Scientist: The target is a type II toxin-antitoxin system HicB family antitoxin from Endozoicomonas.

Its sequence is: MGNIYQDVQKALEEALEFSKGTDTRAIVHNKQRNPKVPTEDYGKQAEATGATIMLFKVGIETPRDSETAYGIIIPALCNDLYTTVSAADTFDEIVPMAREVAQLMMEEMTASGDFDLTTIIRANQQDYRNNPEYADFDQWIEVEIEF

The starting minibinder is: MKSAEAVRRDGLIYLIIRDDEGRVMAMVFPEGRESSIERLLKSRLTLNMSPEEALELAREAIAELEQ

In silico complex, binder last:
Amino acid sequence: MGNIYQDVQKALEEALEFSKGTDTRAIVHNKQRNPKVPTEDYGKQAEATGATIMLFKVGIETPRDSETAYGIIIPALCNDLYTTVSAADTFDEIVPMAREVAQLMMEEMTASGDFDLTTIIRANQQDYRNNPEYADFDQWIEVEIEF
Amino acid sequence: MKSAEAVRRDGLIYLIIRDDEGRVMAMVFPEGRESSIERLLKSRLTLNMSPEEALELAREAIAELEQ
Repeated sequence: MGNIYQDVQKALEEALEFSKGTDTRAIVHNKQRNPKVPTEDYGKQAEATGATIMLFKVGIETPRDSETAYGIIIPALCNDLYTTVSAADTFDEIVPMAREVAQLMMEEMTASGDFDLTTIIRANQQDYRNNPEYADFDQWIEVEIEF
Repeated sequence: MKSAEAVRRDGLIYLIIRDDEGRVMAMVFPEGRESSIERLLKSRLTLNMSPEEALELAREAIAELEQ
């Protein structure tokens, strides 16, 4: 029975959910406890909204030769604690790769308690094309990402 | 404390590397583009470890997928 690939996909989904800082063991520890979860807080879970769709600014580093992939960075998902980068073989794959790495990192930030939508919105309003920290990224696009 | 986790799916490798100070680097890249890992680590590493140390962790995690 060839369910090995389903097991790998399940492990990916679990790793995305359980990536919370150090190792798998530490992730489980962080899930727990909330010092104050009184019974009346159950209503706040109903306020957690479903999917959000946002345009993310994505920096692209064009390769110099056929052995080098396109480089991808998502500045809204980079800060003192997090670095979100990716690679693609072709220009057409940049959007799918950016979506994959963005979702991977947002799951990590959520699991670690570091997801801050207001900060992401502000970062996606900046102009990175003229920012010297991102000078290596010669193209910039906007990618619609659901999360 | 320092670790890396990798998963392969649909020809892609999803990689997360963590240091011992809570910093996280996430990467997704096509299978067969492992040289992209080295380049990204040399140019974009923000973890409390050398690019060589991060690369070793990443290669070990990816090797576990192939076993």

Colleague: All the structures and binding outcomes here are computational predictions, not measurements.

Scientist: The first step is R44K, in the binder's first helix. What happens?

Colleague: Computed binding stays about level. Arginine lies against target V85 and F137 and forms a salt bridge with D136. Lysine loses the bridge but still reaches the hydrophobic residues, which suggests that the bridge is dispensable. The parent sequence, our best design so far, keeps R44.

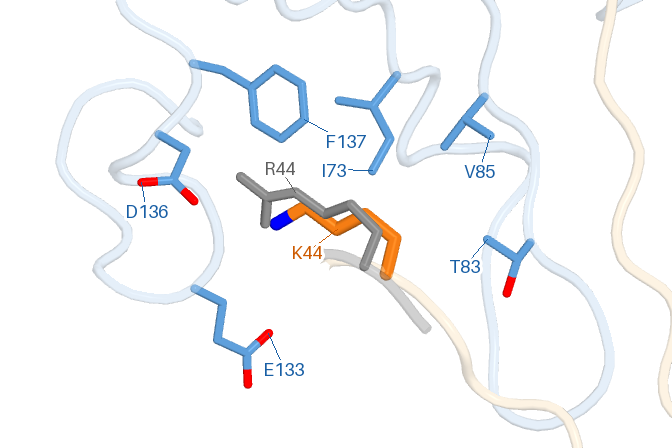
R44K near target V85, D136 and F137, with the old side chain in gray, the new one in orange and target residues in blue. Each close-up shows one of several predicted models, with close polar atoms joined by dashes; the description keeps to bonds found in a majority of the models.

Scientist: What about V28Y, in the binder's third strand?

Colleague: The modelled interface deteriorates sharply. Valine rests against target E100 and V101 while its backbone hydrogen-bonds to S86 and A87. With tyrosine, the binder cannot be placed reliably. The ring is probably too large for this spot between the target's strand and helix, and valine stays.

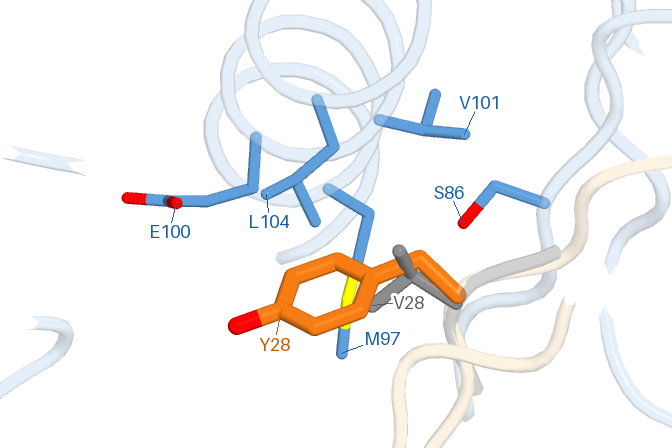
V28Y with target S86, M97, E100 and V101.

Scientist: And V28W?

Colleague: The predicted effect is strongly negative too, so the change is dropped. Again there is no trustworthy pose from which to read new contacts, but tryptophan is larger still, which fits the idea of limited room.

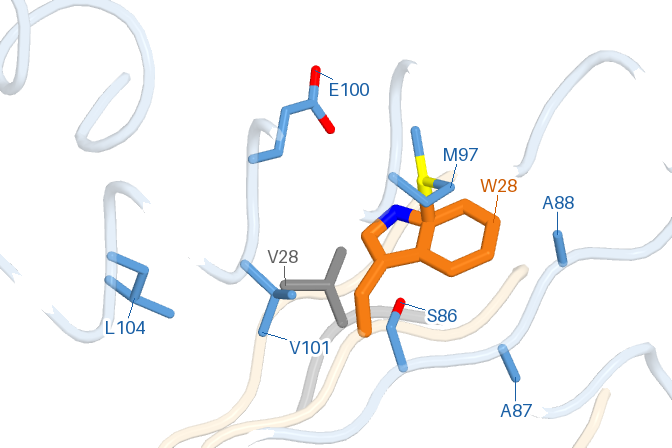
V28W with target S86, A87, E100 and V101.

Scientist: What does R18L do in the binder's second strand?

Colleague: Computed binding goes down. The salt bridge to target E108 gives way to a contact with target L16. Binder V24 also loses touch with target E108, and binder A26 with target M105. New contacts with target I4 and V8 apparently do not compensate. A positive charge seems useful beside E108, and R18 remains.

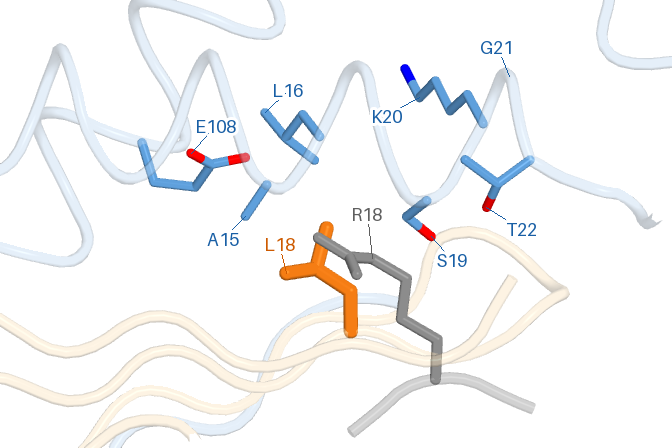
R18L with target L16, S19 and E108.

Scientist: How does R33V fare, in the loop after the binder's third strand?

Colleague: Its predicted effect is neutral. Valine still touches target A69 and D89, but cannot make arginine's salt bridge to D89 or its hydrogen bond to the E67 backbone. The binder shifts, parting its A26 from target M105 and bringing its F29 against target A87. Binder S36 and R44 gain hydrogen bonds to the target backbone at A69 and E133. Gains and losses may cancel, and the change is not kept.

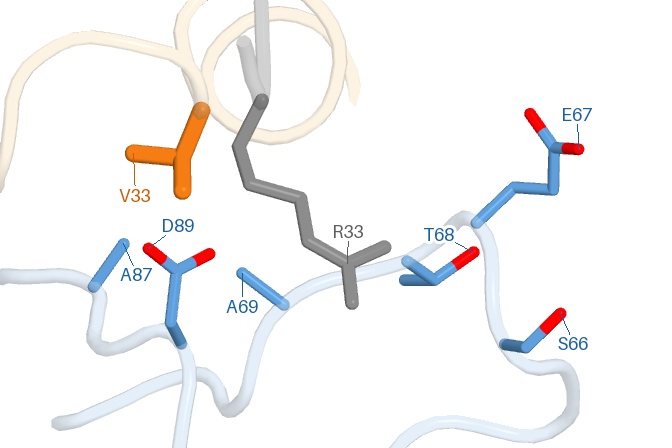
R33V with target E67, A69 and D89.

Scientist: And V7M, in the binder's first strand?

Colleague: The modelled interface is about as good as before. Valine touches target L12, whereas methionine finds no consistent partner, so that contact seems to contribute little. The parent sequence is unchanged.

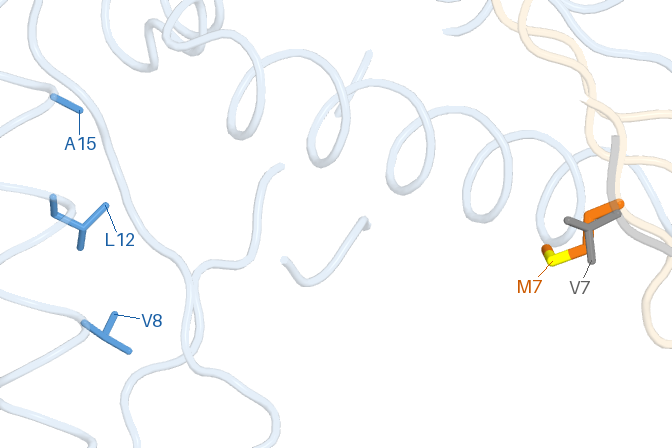
V7M with target V8, L12 and A15.

Scientist: Back in the first helix, what comes of R44A?

Colleague: Computed binding goes down, and arginine is retained. Alanine only grazes target T83, losing both the D136 bridge and the packing against V85 and F137. Since lysine gives up the bridge at no clear cost, the missing hydrophobic contact is the likelier cause. The long hydrocarbon stem of a charged residue can matter more than its tip.

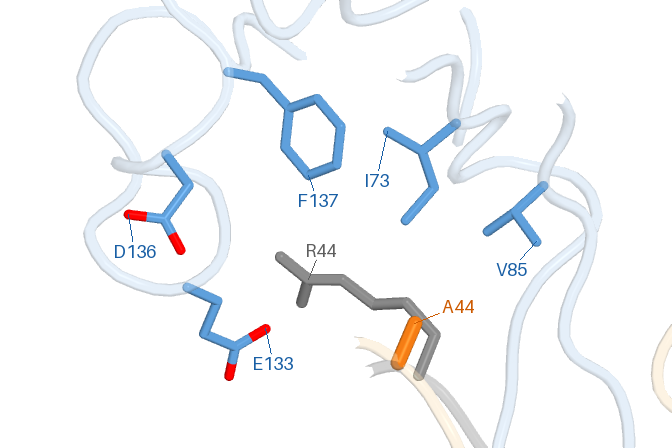
R44A with target V85, D136 and F137.

Scientist: What about V24M, in the third strand?

Colleague: Computed binding hardly moves. The backbone hydrogen bonds to target L81 and T83 persist, as do the contacts with Y82 and E108. Methionine also reaches target M105, but the pose shifts and binder A26 comes away from target L104 and M105. This looks like a trade of one hydrophobic contact for others, and V24 stays.

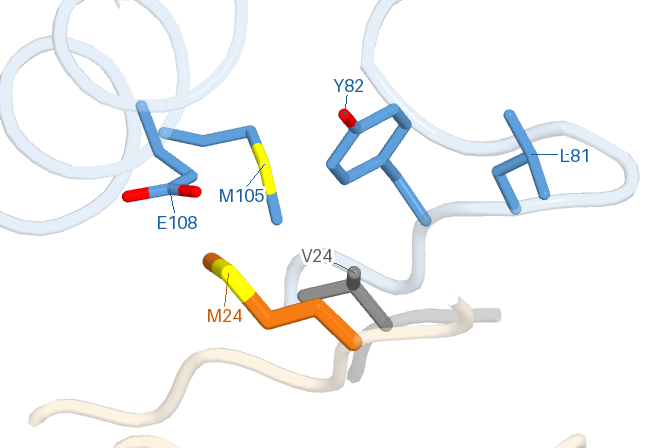
V24M with target L81, Y82, M105 and E108.

Scientist: How does V28T turn out?

Colleague: The modelled interface deteriorates. Threonine still sits against target E100 and V101, and adds hydrogen bonds to S86 and the M97 backbone, but the backbone pairing with A87 disappears. Elsewhere, binder R9 meets target L16. Threonine is about the size of valine, so polarity is the likely trouble: its new bonds may not repay the cost of taking a hydroxyl out of water. The change is discarded.

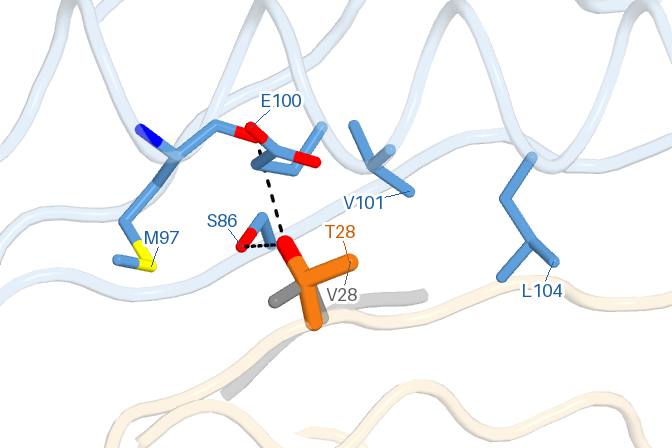
V28T with target S86, M97, E100 and V101.

Scientist: The next step is V7R. What does it do?

Colleague: Computed binding goes up, and V7R enters the parent sequence. The contacts do not explain why. In place of valine's contact with target L12, arginine merely brushes target L104, while binder R33 and R39 lose their contacts with target A69.

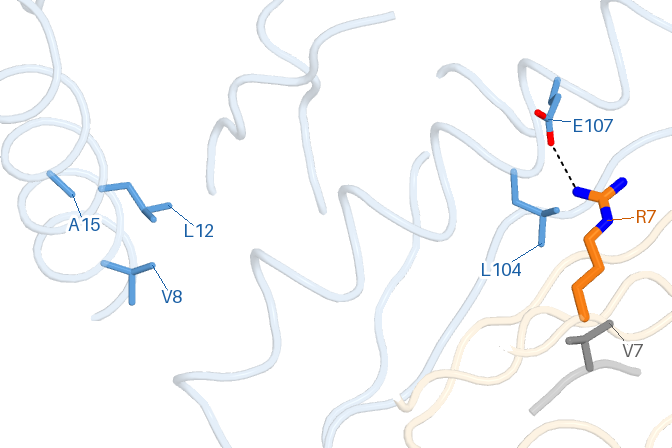
V7R with target L12, L104 and E107.

Scientist: On that background, what about F29V in the third strand?

Colleague: The predicted effect is positive, so it is carried forward. Phenylalanine only skims target M97, and valine makes similarly faint contact with A87 and M97. Binder R44 gains some packing against target D136. A smaller, beta-branched residue may suit the strand or help the binder settle, though the contacts leave the reason open.

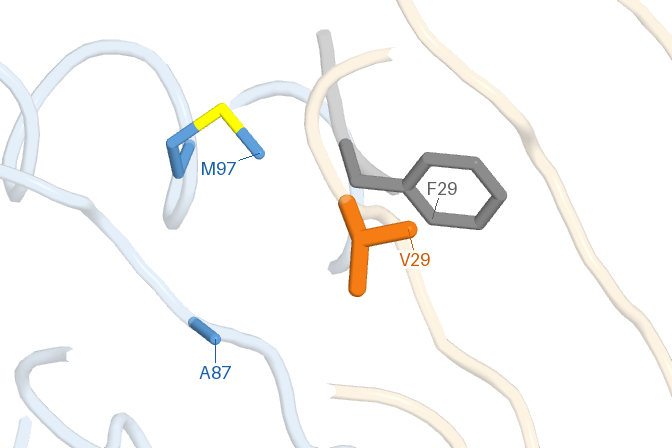
F29V with target A87 and M97.

Scientist: And P30K, right beside it?

Colleague: The modelled interface improves. In the current parent sequence, proline leans on target M97. Lysine instead forms salt bridges with target D89 and E93, so matching this acidic patch is a plausible reason for the gain. Removing proline may also relax the end of the strand. P30K joins V7R and F29V.

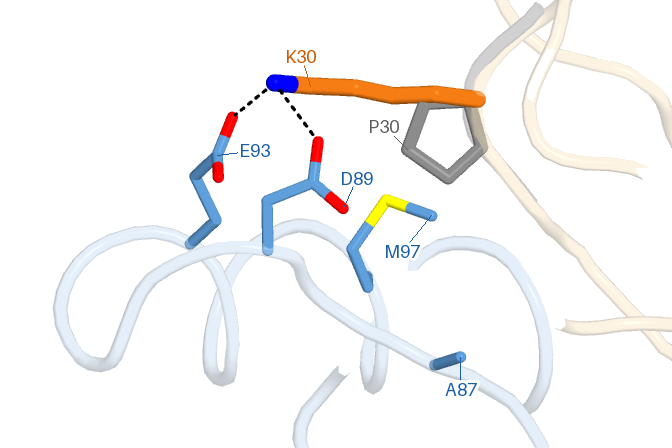
P30K with target D89, E93 and M97.

Scientist: What happens with R7Y?

Colleague: Computed binding is essentially unchanged. By now binder R7 forms a salt bridge with target E107, and tyrosine exchanges that for packing against target L104. Either way of engaging this helix seems to serve, so the charge does not appear essential. Arginine remains.

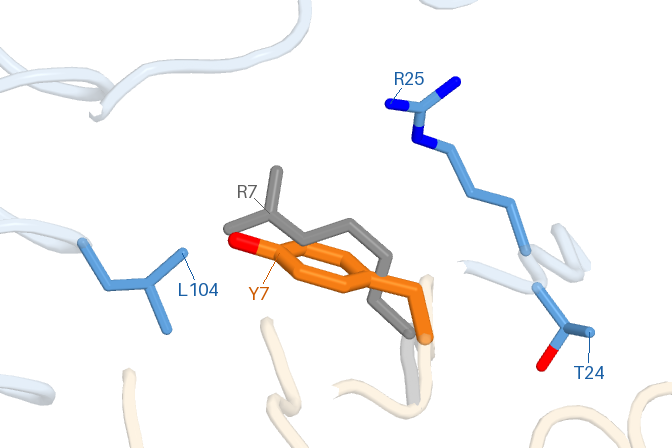
R7Y, with the old binder laid onto the new pose, near target T24, R25 and L104.

Scientist: And R44H?

Colleague: The predicted effect is neutral, and R44 stays. Arginine now bridges to target E61 as well as D136. Histidine loses these bridges but holds on to V85 and F137, while binder R39 regains its hydrogen bond to the backbone of target A69. Taken with lysine and alanine, this points to covering the hydrophobic patch as the position's main job.

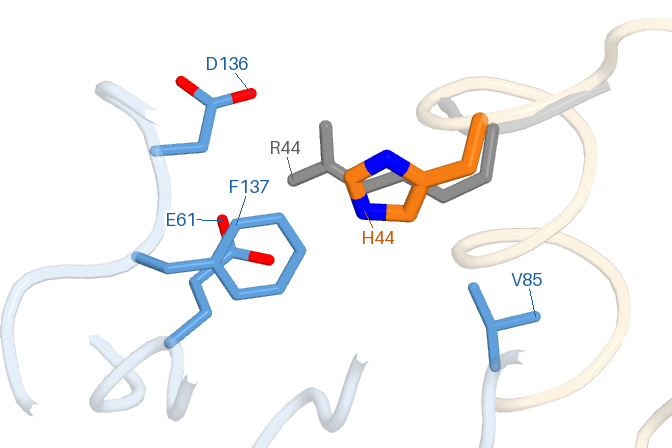
R44H with target E61, V85, D136 and F137.

Scientist: What does V28A give?

Colleague: The modelled interface holds about steady. Alanine loses contact with target E100 but keeps V101 and the backbone hydrogen bond to S86. On this background, at least, a smaller nonpolar residue is tolerated, unlike the bulky or polar ones tried earlier. With no clear gain, valine is kept.

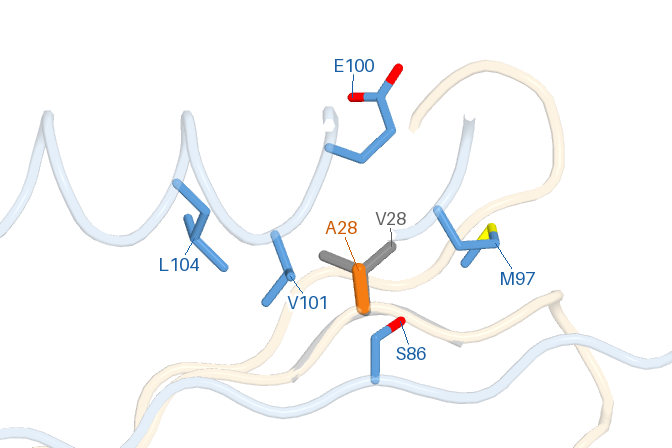
V28A with target S86, E100 and V101.

Scientist: How about L15F, in the second strand?

Colleague: Computed binding is much the same. Leucine and phenylalanine each make only glancing contact with target L104, so the position probably has little direct part in the interface. The parent sequence retains leucine.

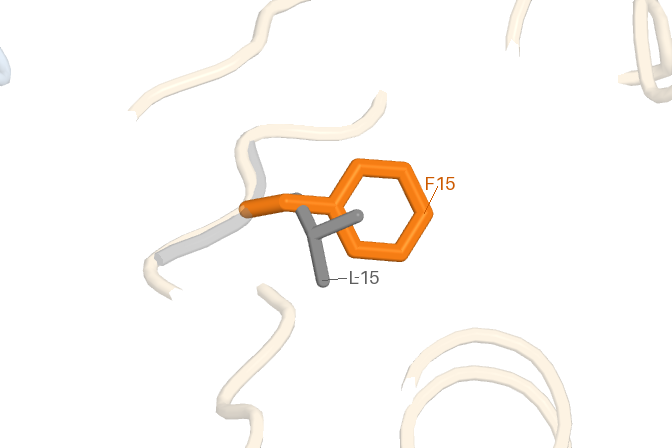
L15F, with no target residue close enough to be drawn.

Scientist: And L40F, in the first helix?

Colleague: The predicted effect is negative. Leucine sits against target V85 and S86. Phenylalanine extends that to G71 and A87, and binder R39 gains a hydrogen bond to the backbone of target A69. However, binder R44 no longer packs against target V85 and D136. The ring may win its own contacts by crowding a useful neighbour, and the change is dropped.

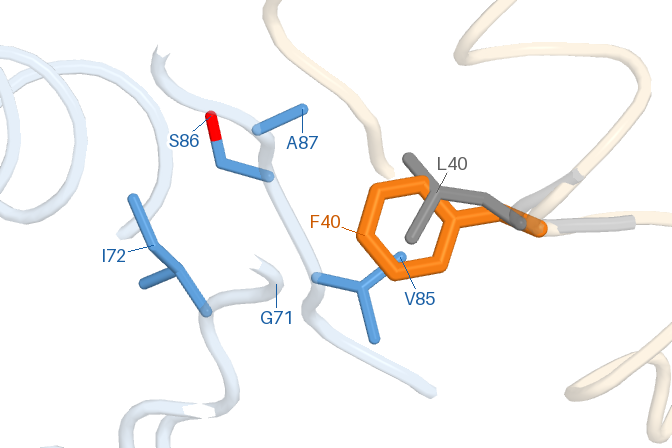
L40F with target G71, V85, S86 and A87.

Scientist: Which design comes out best overall?

Colleague: The one carrying V7R/F29V/P30K. Its computed binding is far above that of the starting design, and its interface is predicted with confidence.

Its sequence is: MKSAEARRRDGLIYLIIRDDEGRVMAMVVKEGRESSIERLLKSRLTLNMSPEEALELAREAIAELEQ

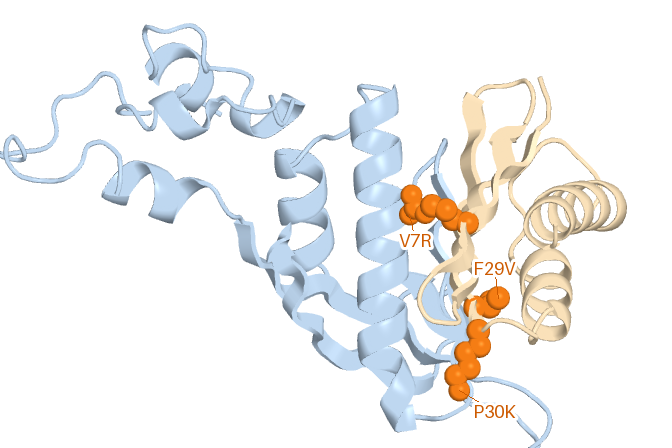
The whole final complex, with the target in pale blue, the binder in pale orange and the side chains that differ from the start as orange spheres.

Scientist: So what does this target want from a binder?

Colleague: The predictions favor a binder strand running alongside the target's own. Binder V24 and A26 pair through their backbones with target L81, T83 and V85, and the backbone of binder V28 bonds to target S86. Next to that, binder L12, Y14 and I16 cover the target helix around M97, E100 and L104.

Around this core, they favor positive side chains facing the target's acids: binder K30 by D89 and E93, binder R18 by E108, and binder R7 by E107, although tyrosine does about as well at position 7. Not every salt bridge is needed, as those of binder R33 and R44 appear replaceable. Position 44 mainly seems to need enough reach to cover target V85 and F137, which arginine, lysine and histidine all have.

The predictions also favor a small nonpolar residue at binder position 28, valine over phenylalanine at 29, and leucine over phenylalanine at 40. They argue against threonine at 28, leucine at 18 and alanine at 44, and most strongly against a large aromatic ring at 28.